A histidine on a helix, next to a loop dotted with glycines, marks the site on this bacterial Double-CXXCG motif protein. The binder was a 113-residue nanobody, numbered sequentially along its chain. Structures were modelled and effects on binding were judged by computer, with nothing measured.

Target sequence: MTRFFHLERGDGERQKGTYKARHKWGLPGVTCPHCHATWASTGFNYPALDLTNHPAAKKLAKAYLEKDFEEFELLCEQLRPLLPPDSPLMPGALFGPLVGTARGPFAAFLQQYGDVVLVRPDALARLHGAGLRGLKGVSTELRFRPKDVEELLELAVEPRGLLHPDCIPRSTQPPCPKCGRHGFSLPKEPVLDAASLPLDLDLMRLRNFAMVLVVTQRFKDAVEQLELDGLSFRELPVR

Starting nanobody: QVQLQESGGGLVQPGGSLRLSCAASGTTFSILVMGWYRQAPGKERELVASINSRGRTIYAESVEGRFTISRDNVKNTLYLQMNSLKPEDTAMYYCRDWLYESWGQGTQVTVSS

Predicted starting complex, target first:
Amino acid sequence: MTRFFHLERGDGERQKGTYKARHKWGLPGVTCPHCHATWASTGFNYPALDLTNHPAAKKLAKAYLEKDFEEFELLCEQLRPLLPPDSPLMPGALFGPLVGTARGPFAAFLQQYGDVVLVRPDALARLHGAGLRGLKGVSTELRFRPKDVEELLELAVEPRGLLHPDCIPRSTQPPCPKCGRHGFSLPKEPVLDAASLPLDLDLMRLRNFAMVLVVTQRFKDAVEQLELDGLSFRELPVR
Amino acid sequence: QVQLQESGGGLVQPGGSLRLSCAASGTTFSILVMGWYRQAPGKERELVASINSRGRTIYAESVEGRFTISRDNVKNTLYLQMNSLKPEDTAMYYCRDWLYESWGQGTQVTVSS
Repeated sequence: MTRFFHLERGDGERQKGTYKARHKWGLPGVTCPHCHATWASTGFNYPALDLTNHPAAKKLAKAYLEKDFEEFELLCEQLRPLLPPDSPLMPGALFGPLVGTARGPFAAFLQQYGDVVLVRPDALARLHGAGLRGLKGVSTELRFRPKDVEELLELAVEPRGLLHPDCIPRSTQPPCPKCGRHGFSLPKEPVLDAASLPLDLDLMRLRNFAMVLVVTQRFKDAVEQLELDGLSFRELPVR
Repeated sequence: QVQLQESGGGLVQPGGSLRLSCAASGTTFSILVMGWYRQAPGKERELVASINSRGRTIYAESVEGRFTISRDNVKNTLYLQMNSLKPEDTAMYYCRDWLYESWGQGTQVTVSS
């Protein structure tokens, strides 16, 4: 069985470089009329989605709370055609490039937050040459200091795979049938659902916990062989 | 999904020039990070150059100063201008998008006297 690893966000000793940026657009948080939670998701990032000419672009350029859940549903209907059919559209989902500033020097990868992986283009090209799949690079709108002659791409990580139900608190199951809220924290010992894991990708984010980025043994081996720095790996059991 | 079609390959003498084109269809070309790759017989496919959606480029060391990648977002076309060609540049050349991970079918470049 192929082994799988969580990409843990960088700690201070391994992280080189920083950024201060936000994705250009995002869905609002919601107040759900069924479960009554006021919430937004984290980790559902679609950096390749370009809303520049979309009617909702101006509204989605600012963070806000949508208290009228039907308006949130209408926004999702308007956005659905722009995404693959099964892509989750959750409250707080983020779209488009990172906009802001970055300060080097940079490692091959920069994972300042758990749900966002930035990569130097030369490192990504070498991983493509190694035959890895699902390593989709998207341009950012990051500004760099003149002495930081660099470029960083964001990985557009597909939402595939699941945490196994056995590691999820029973008290939080099932998710709300109206808004999809599944209010649990990252389990101390996360377990992947074997049946949910794609055979055609080397990098994914979990559909039921999108802050968790998962890679294959092939990915880890290639990164280590090529001596690409900036990532931390933790093996996850698969059941 | 994006469909990619290379053209412009051919036979050229050492020191000569060629310009490769890659036509893209089926998606919004302007947001893509694009690359040119090449593969000589018996060798692995290697990156030659890439260009992001804002025009930032990188080049393989072996081609830097001789090759220029560019894009035309109106025509949805990627280019590779190859100058000062050497026999070592002989290969099948492919374009690729880095979002949908599509490959073109390739165009042959042969550099010989």

Below, A48 and all residues numbered above 120 belong to the target, and the rest to the nanobody. Initially, CDR3 set W98 among P121, L124, A125, H128 and L153, with a backbone hydrogen bond to G137. L99 touched A48 and K136, and E101 bonded to the G134 backbone. CDR2 made mostly polar contacts around S139 and E151. Each round was built on the best design so far, called the reference.

Round 1, I58D + W98M + L99F, ranked far lower than the starting design. No reliable pose emerged, so the new contacts were unknown. I58 in CDR2 had rested on P121 and D122, and an aspartate there could have been repelled by D122.

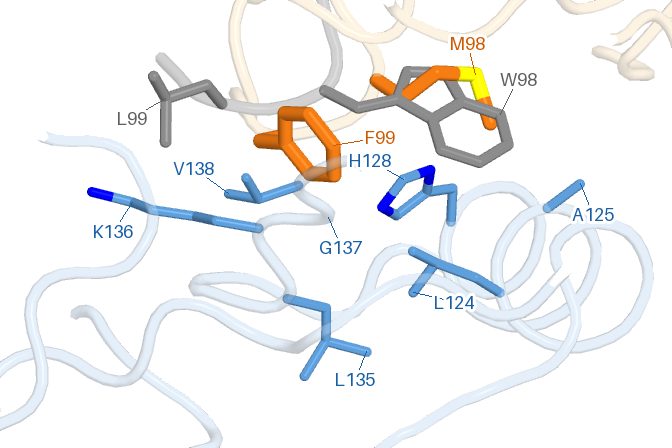
W98M + L99F overlaid on the earlier pose near target H128 and K136, with old side chains gray, new ones orange and target residues blue. Throughout, dashed lines are the polar contacts of just the one model drawn; the description keeps to bonds found in a majority of the models.

With R54L + I58N + W98M in round 2, computed binding fell sharply, and the model could not place the nanobody with confidence. Leucine removed a positive charge beside E141, while the other substitutions made one nonpolar contact polar and shrank another.

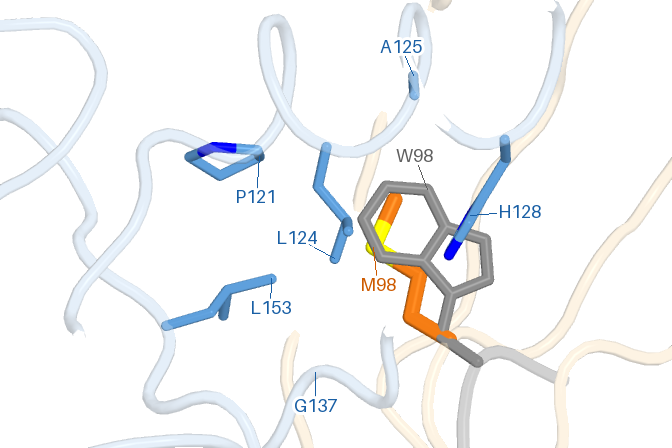
W98M among target P121, L124, H128 and L153.

Round 3 tried R54W + I58L + L99D and ranked much worse, again without a dependable pose. Aspartate might have seemed a match for K136, but it could not supply leucine's nonpolar contact with A48. The CDR2 substitutions were equally plausible causes.

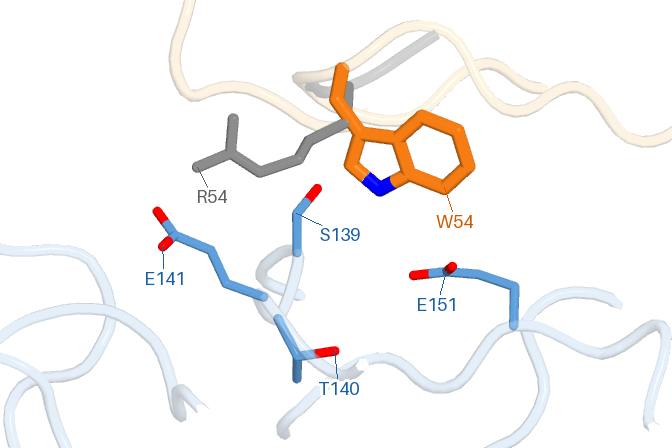
R54W on the earlier pose, beside target S139 and E141.

N52K + L99F + E101S, in round 4, was predicted to bind far more weakly. The pose was uncertain. N52 had hydrogen-bonded to E151, and lysine may have been too long for that spot, while serine may have been too short to reach G134.

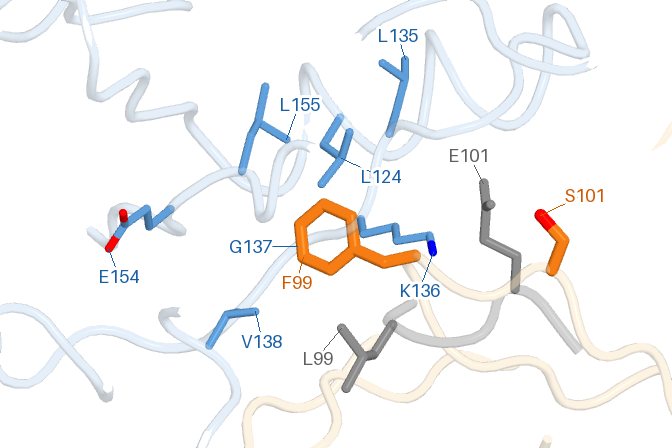
L99F + E101S on the earlier pose, along target L135 to V138.

In round 5, S53A + R56D + E101T sent computed binding steeply down and left no trustworthy complex. All three original side chains had made hydrogen bonds: S53 to S139, R56 to the E150 backbone and E101 to the G134 backbone. Aspartate also brought negative charge toward an acidic stretch.

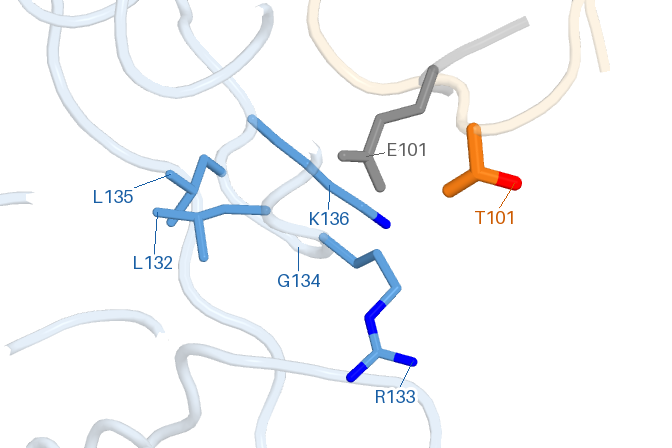
E101T on the earlier pose, near target R133 and G134.

Round 6 combined R96H + W98M + L99F in CDR3, ranked higher and became the reference. R96 had made no lasting contact, whereas H96 lay against H128 and hydrogen-bonded to it, as imidazole rings can by acting as donor or acceptor. M98 gave up A125 and H128 but kept P121, L124, L153 and the G137 bond. F99 added V138. Round 1 had shared W98M + L99F, so the different outcome suggested a benefit from H96, a cost from D58, or both.

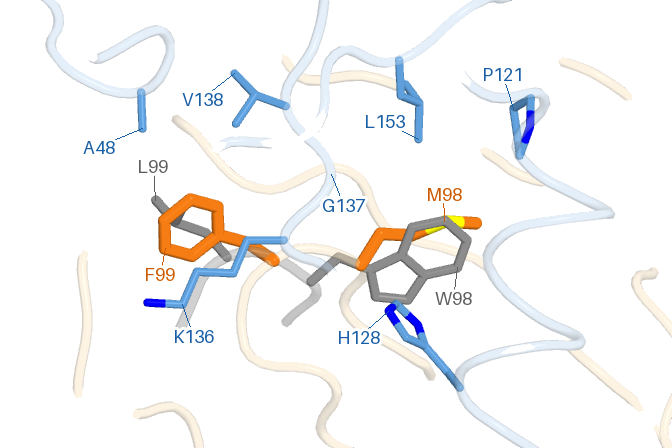
W98M + L99F with target P121, G137, V138 and L153.

Round 7, V33N + R54Y + E101D, ranked far below this new reference and had no convincing pose. Asparagine put a polar group where V33 of CDR1 had touched L153, and tyrosine could not keep R54's salt bridge to E141. Aspartate, one carbon shorter than glutamate, may have missed the G134 and L135 backbone.

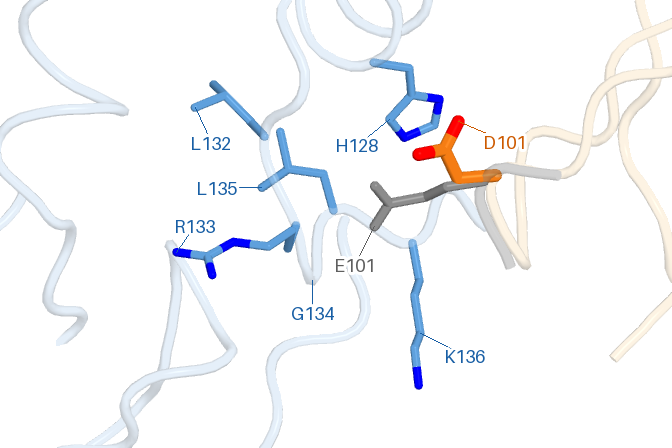
E101D beside target R133, G134 and L135.

Much weaker binding was predicted for round 8's V33G + H96S + M98L + E101Q. Its placement was unresolved, but glycine left no side chain for L153, and serine removed the ring that had met H128.

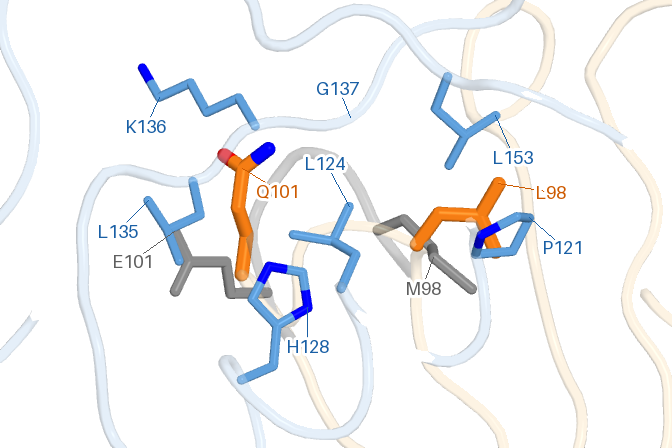
M98L + E101Q on the earlier pose, near target L124, H128 and L135.

For I31P + R56G + E101R in round 9, computed binding dropped a long way, with no settled pose. I31 had no persistent contact in the reference, but R56 had engaged L142, F144 and E151, which a glycine could hardly replace. Arginine at 101 reversed the charge next to R133.

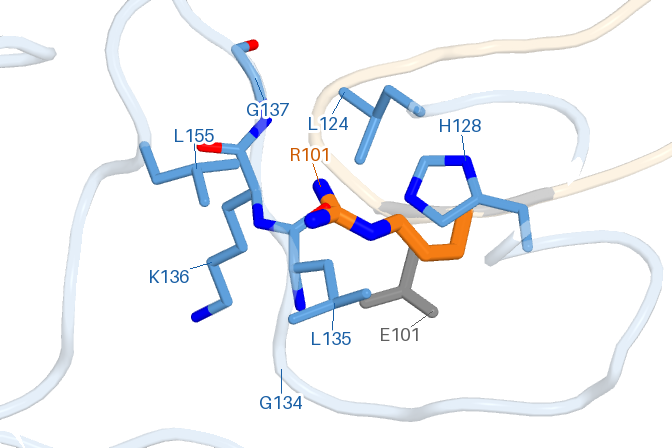
E101R on the earlier pose, near target G134 and K136.

Round 10, S53D + R54H + I58V, ranked lower. D53 kept a hydrogen bond to S139 but lost the backbone one. H54 only grazed S139 and E141, where arginine had formed the salt bridge. V58 retained E151 but lost E150, and N52's bond to E151 vanished. CDR2 appeared to have loosened in several places.

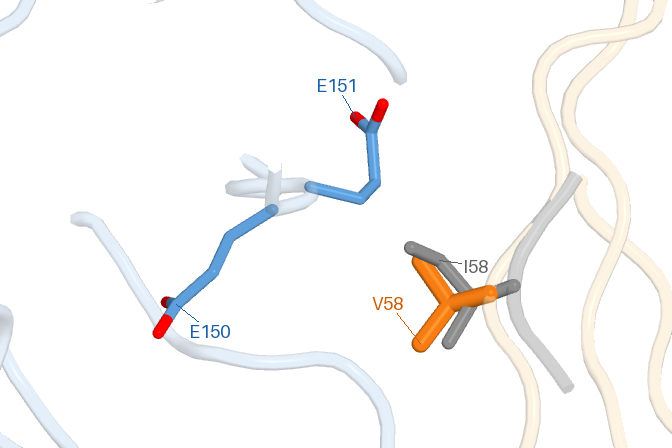
I58V beside target E150 and E151.

S53L + I58V + M98F, in round 11, was predicted to bind more weakly. F98 regained A125 and H128, so lost contact at 98 did not explain the result. L53, however, merely leaned on S139 without either hydrogen bond, and V58 again lost E150. Those losses may have outweighed the ring's broader reach.

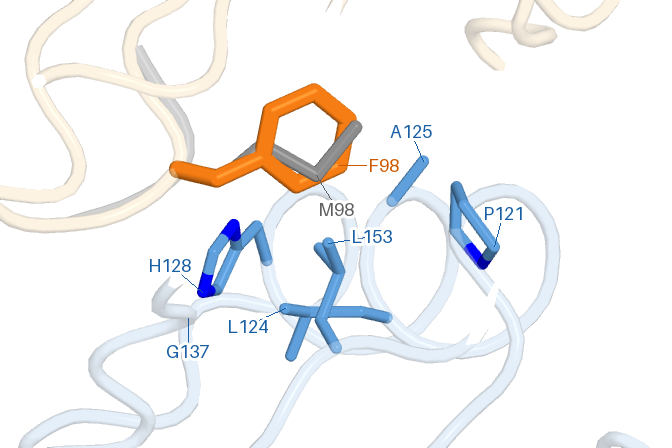
M98F among target P121, L124, A125, H128 and L153.

Round 12 brought N52G + H96R + F99Q and ranked far worse, with the binding geometry unclear. Glycine removed the side chain that bonded to E151, and glutamine offered a polar tip to A48 and V138. Arginine returned to 96, where it had previously found no stable partner.

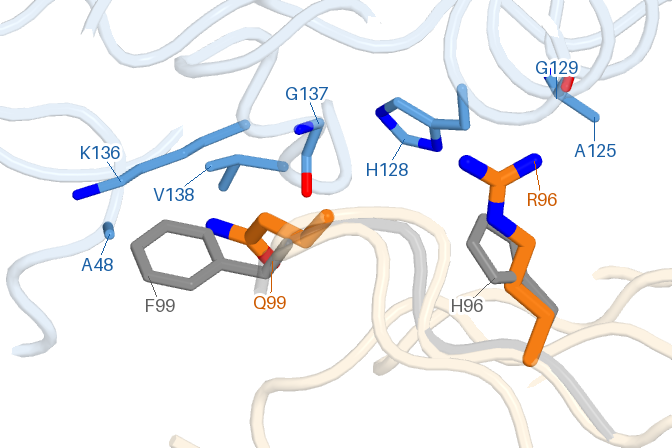
F99Q + H96R on the earlier pose, near target A48, H128 and V138.

Computed binding went up in round 13 with R54H + R56H + E101M, which became the reference. Both histidines traded salt bridges for hydrogen bonds, H54 to E141 and H56 to E151, and H56 stayed against F144. M101 lost glutamate's backbone bonds but lay along H128, R133, G134 and L135, while I58 recovered P121. Closer packing may have compensated for the lost polar contacts. R54H had also appeared in round 10, so its effect probably depended on its neighbours.

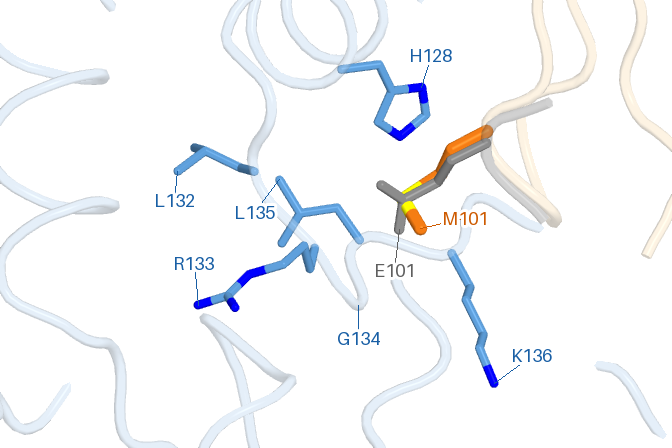
E101M against target H128, R133, G134 and L135.

Round 14, N52P + S53D + D97Q + M98S, ranked much lower and yielded no credible pose. D97 had only brushed H128. The likelier costs were proline constraining CDR2 beside S139 and a small, polar serine leaving the patch around L124 and L153 unfilled.

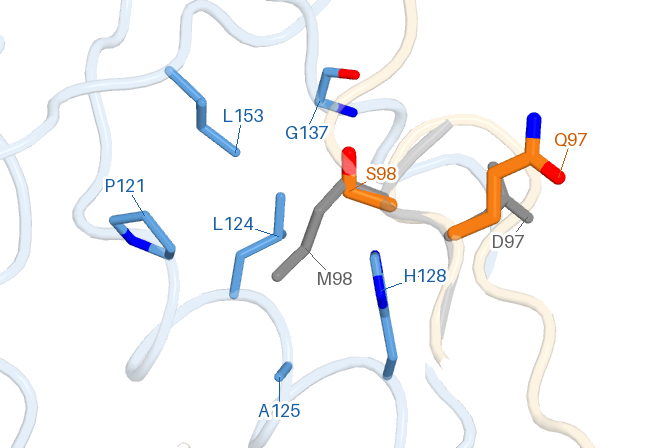
M98S + D97Q on the earlier pose, near target L124, H128 and L153.

In round 15, S50V + I58K + D97E was predicted to bind far more weakly, although it kept a pose. V50 gained contact with P121 and E151, and E97 had no regular partner. K58 formed a salt bridge to E150 but abandoned P121 and E151. An exposed ion pair may have been a poor exchange for isoleucine's packing, though the contacts did not account for so large a drop.

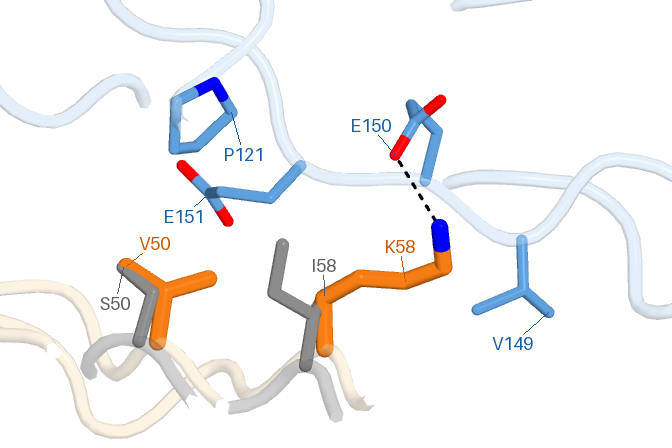
I58K + S50V near target P121, E150 and E151.

Round 16, N52T + H54R + F99L + M101E, ranked better and took over as the reference. Three substitutions restored starting residues, and the pose shifted. T52 kept the E151 bond and moved from S139 to P121, which suited a side chain with both a hydroxyl and a methyl. R54 now bonded to the T140 and L142 backbone, while L99 touched only K136. E101 regained its G134 and L135 bonds and added a salt bridge to R133. Framework Y37 gained a bond to the A125 backbone. The benefit could not be assigned to any one substitution.

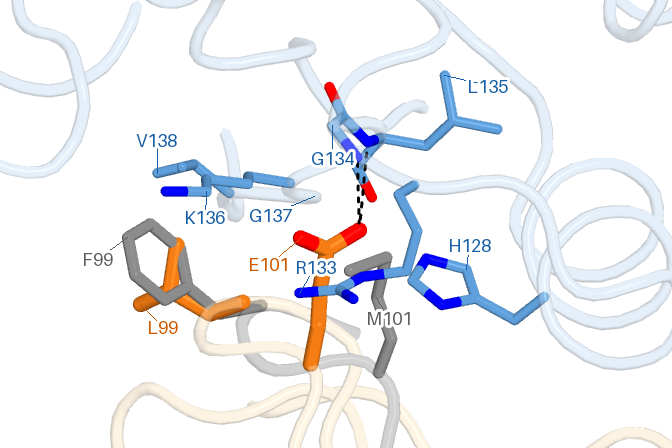
M101E + F99L along target R133, G134, L135 and K136.

With V33N + R54Y + M98F + E101D in round 17, computed binding went far down and the pose became uncertain. Three of these substitutions repeated round 7, now putting at risk V33's contact with L153 and the backbone bonds made by R54 and E101.

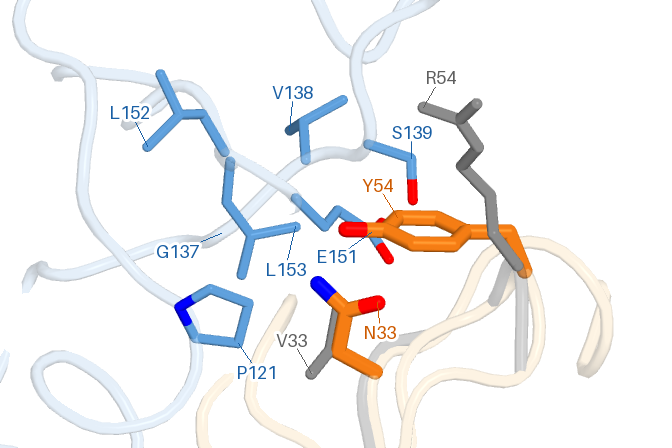
R54Y + V33N on the earlier pose, near target S139, E151 and L153.

The round 16 design was the best overall. It carried N52T + R56H + R96H + W98M, ranked far higher than the start and had a confidently predicted interface.

Final nanobody: QVQLQESGGGLVQPGGSLRLSCAASGTTFSILVMGWYRQAPGKERELVASITSRGHTIYAESVEGRFTISRDNVKNTLYLQMNSLKPEDTAMYYCHDMLYESWGQGTQVTVSS

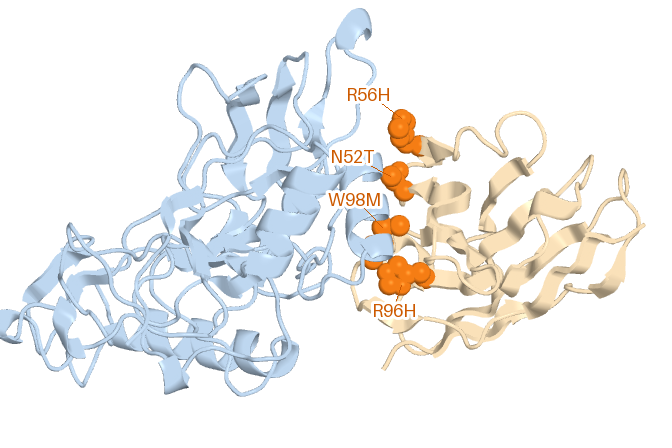
The final complex, with the target pale blue, the nanobody pale orange and side chains differing from the start as orange spheres.

For this target, the predictions favored a CDR3 with histidine at 96 against H128 and a sizeable nonpolar residue at 98, methionine in the best design, covering L124 and A125 while its backbone bonded to G137. Leucine or phenylalanine served at 99, beside K136. Position 101 seemed to need a long side chain along R133 to L135, with glutamate adding polar bonds and methionine also tolerated.

In CDR2, they favored threonine at 52 and histidine at 56 around E151, serine at 53 for S139, arginine at 54 for the T140 and L142 backbone, and isoleucine at 58 on P121. V33 on L153, and framework Y37 and L47 at A125, completed the interface.

The predictions argued against replacing V33, S53 or I58, against a small polar residue at 98, and against a shorter or positive residue at 101. Since every substitution came in a group, these preferences were inferences from combinations.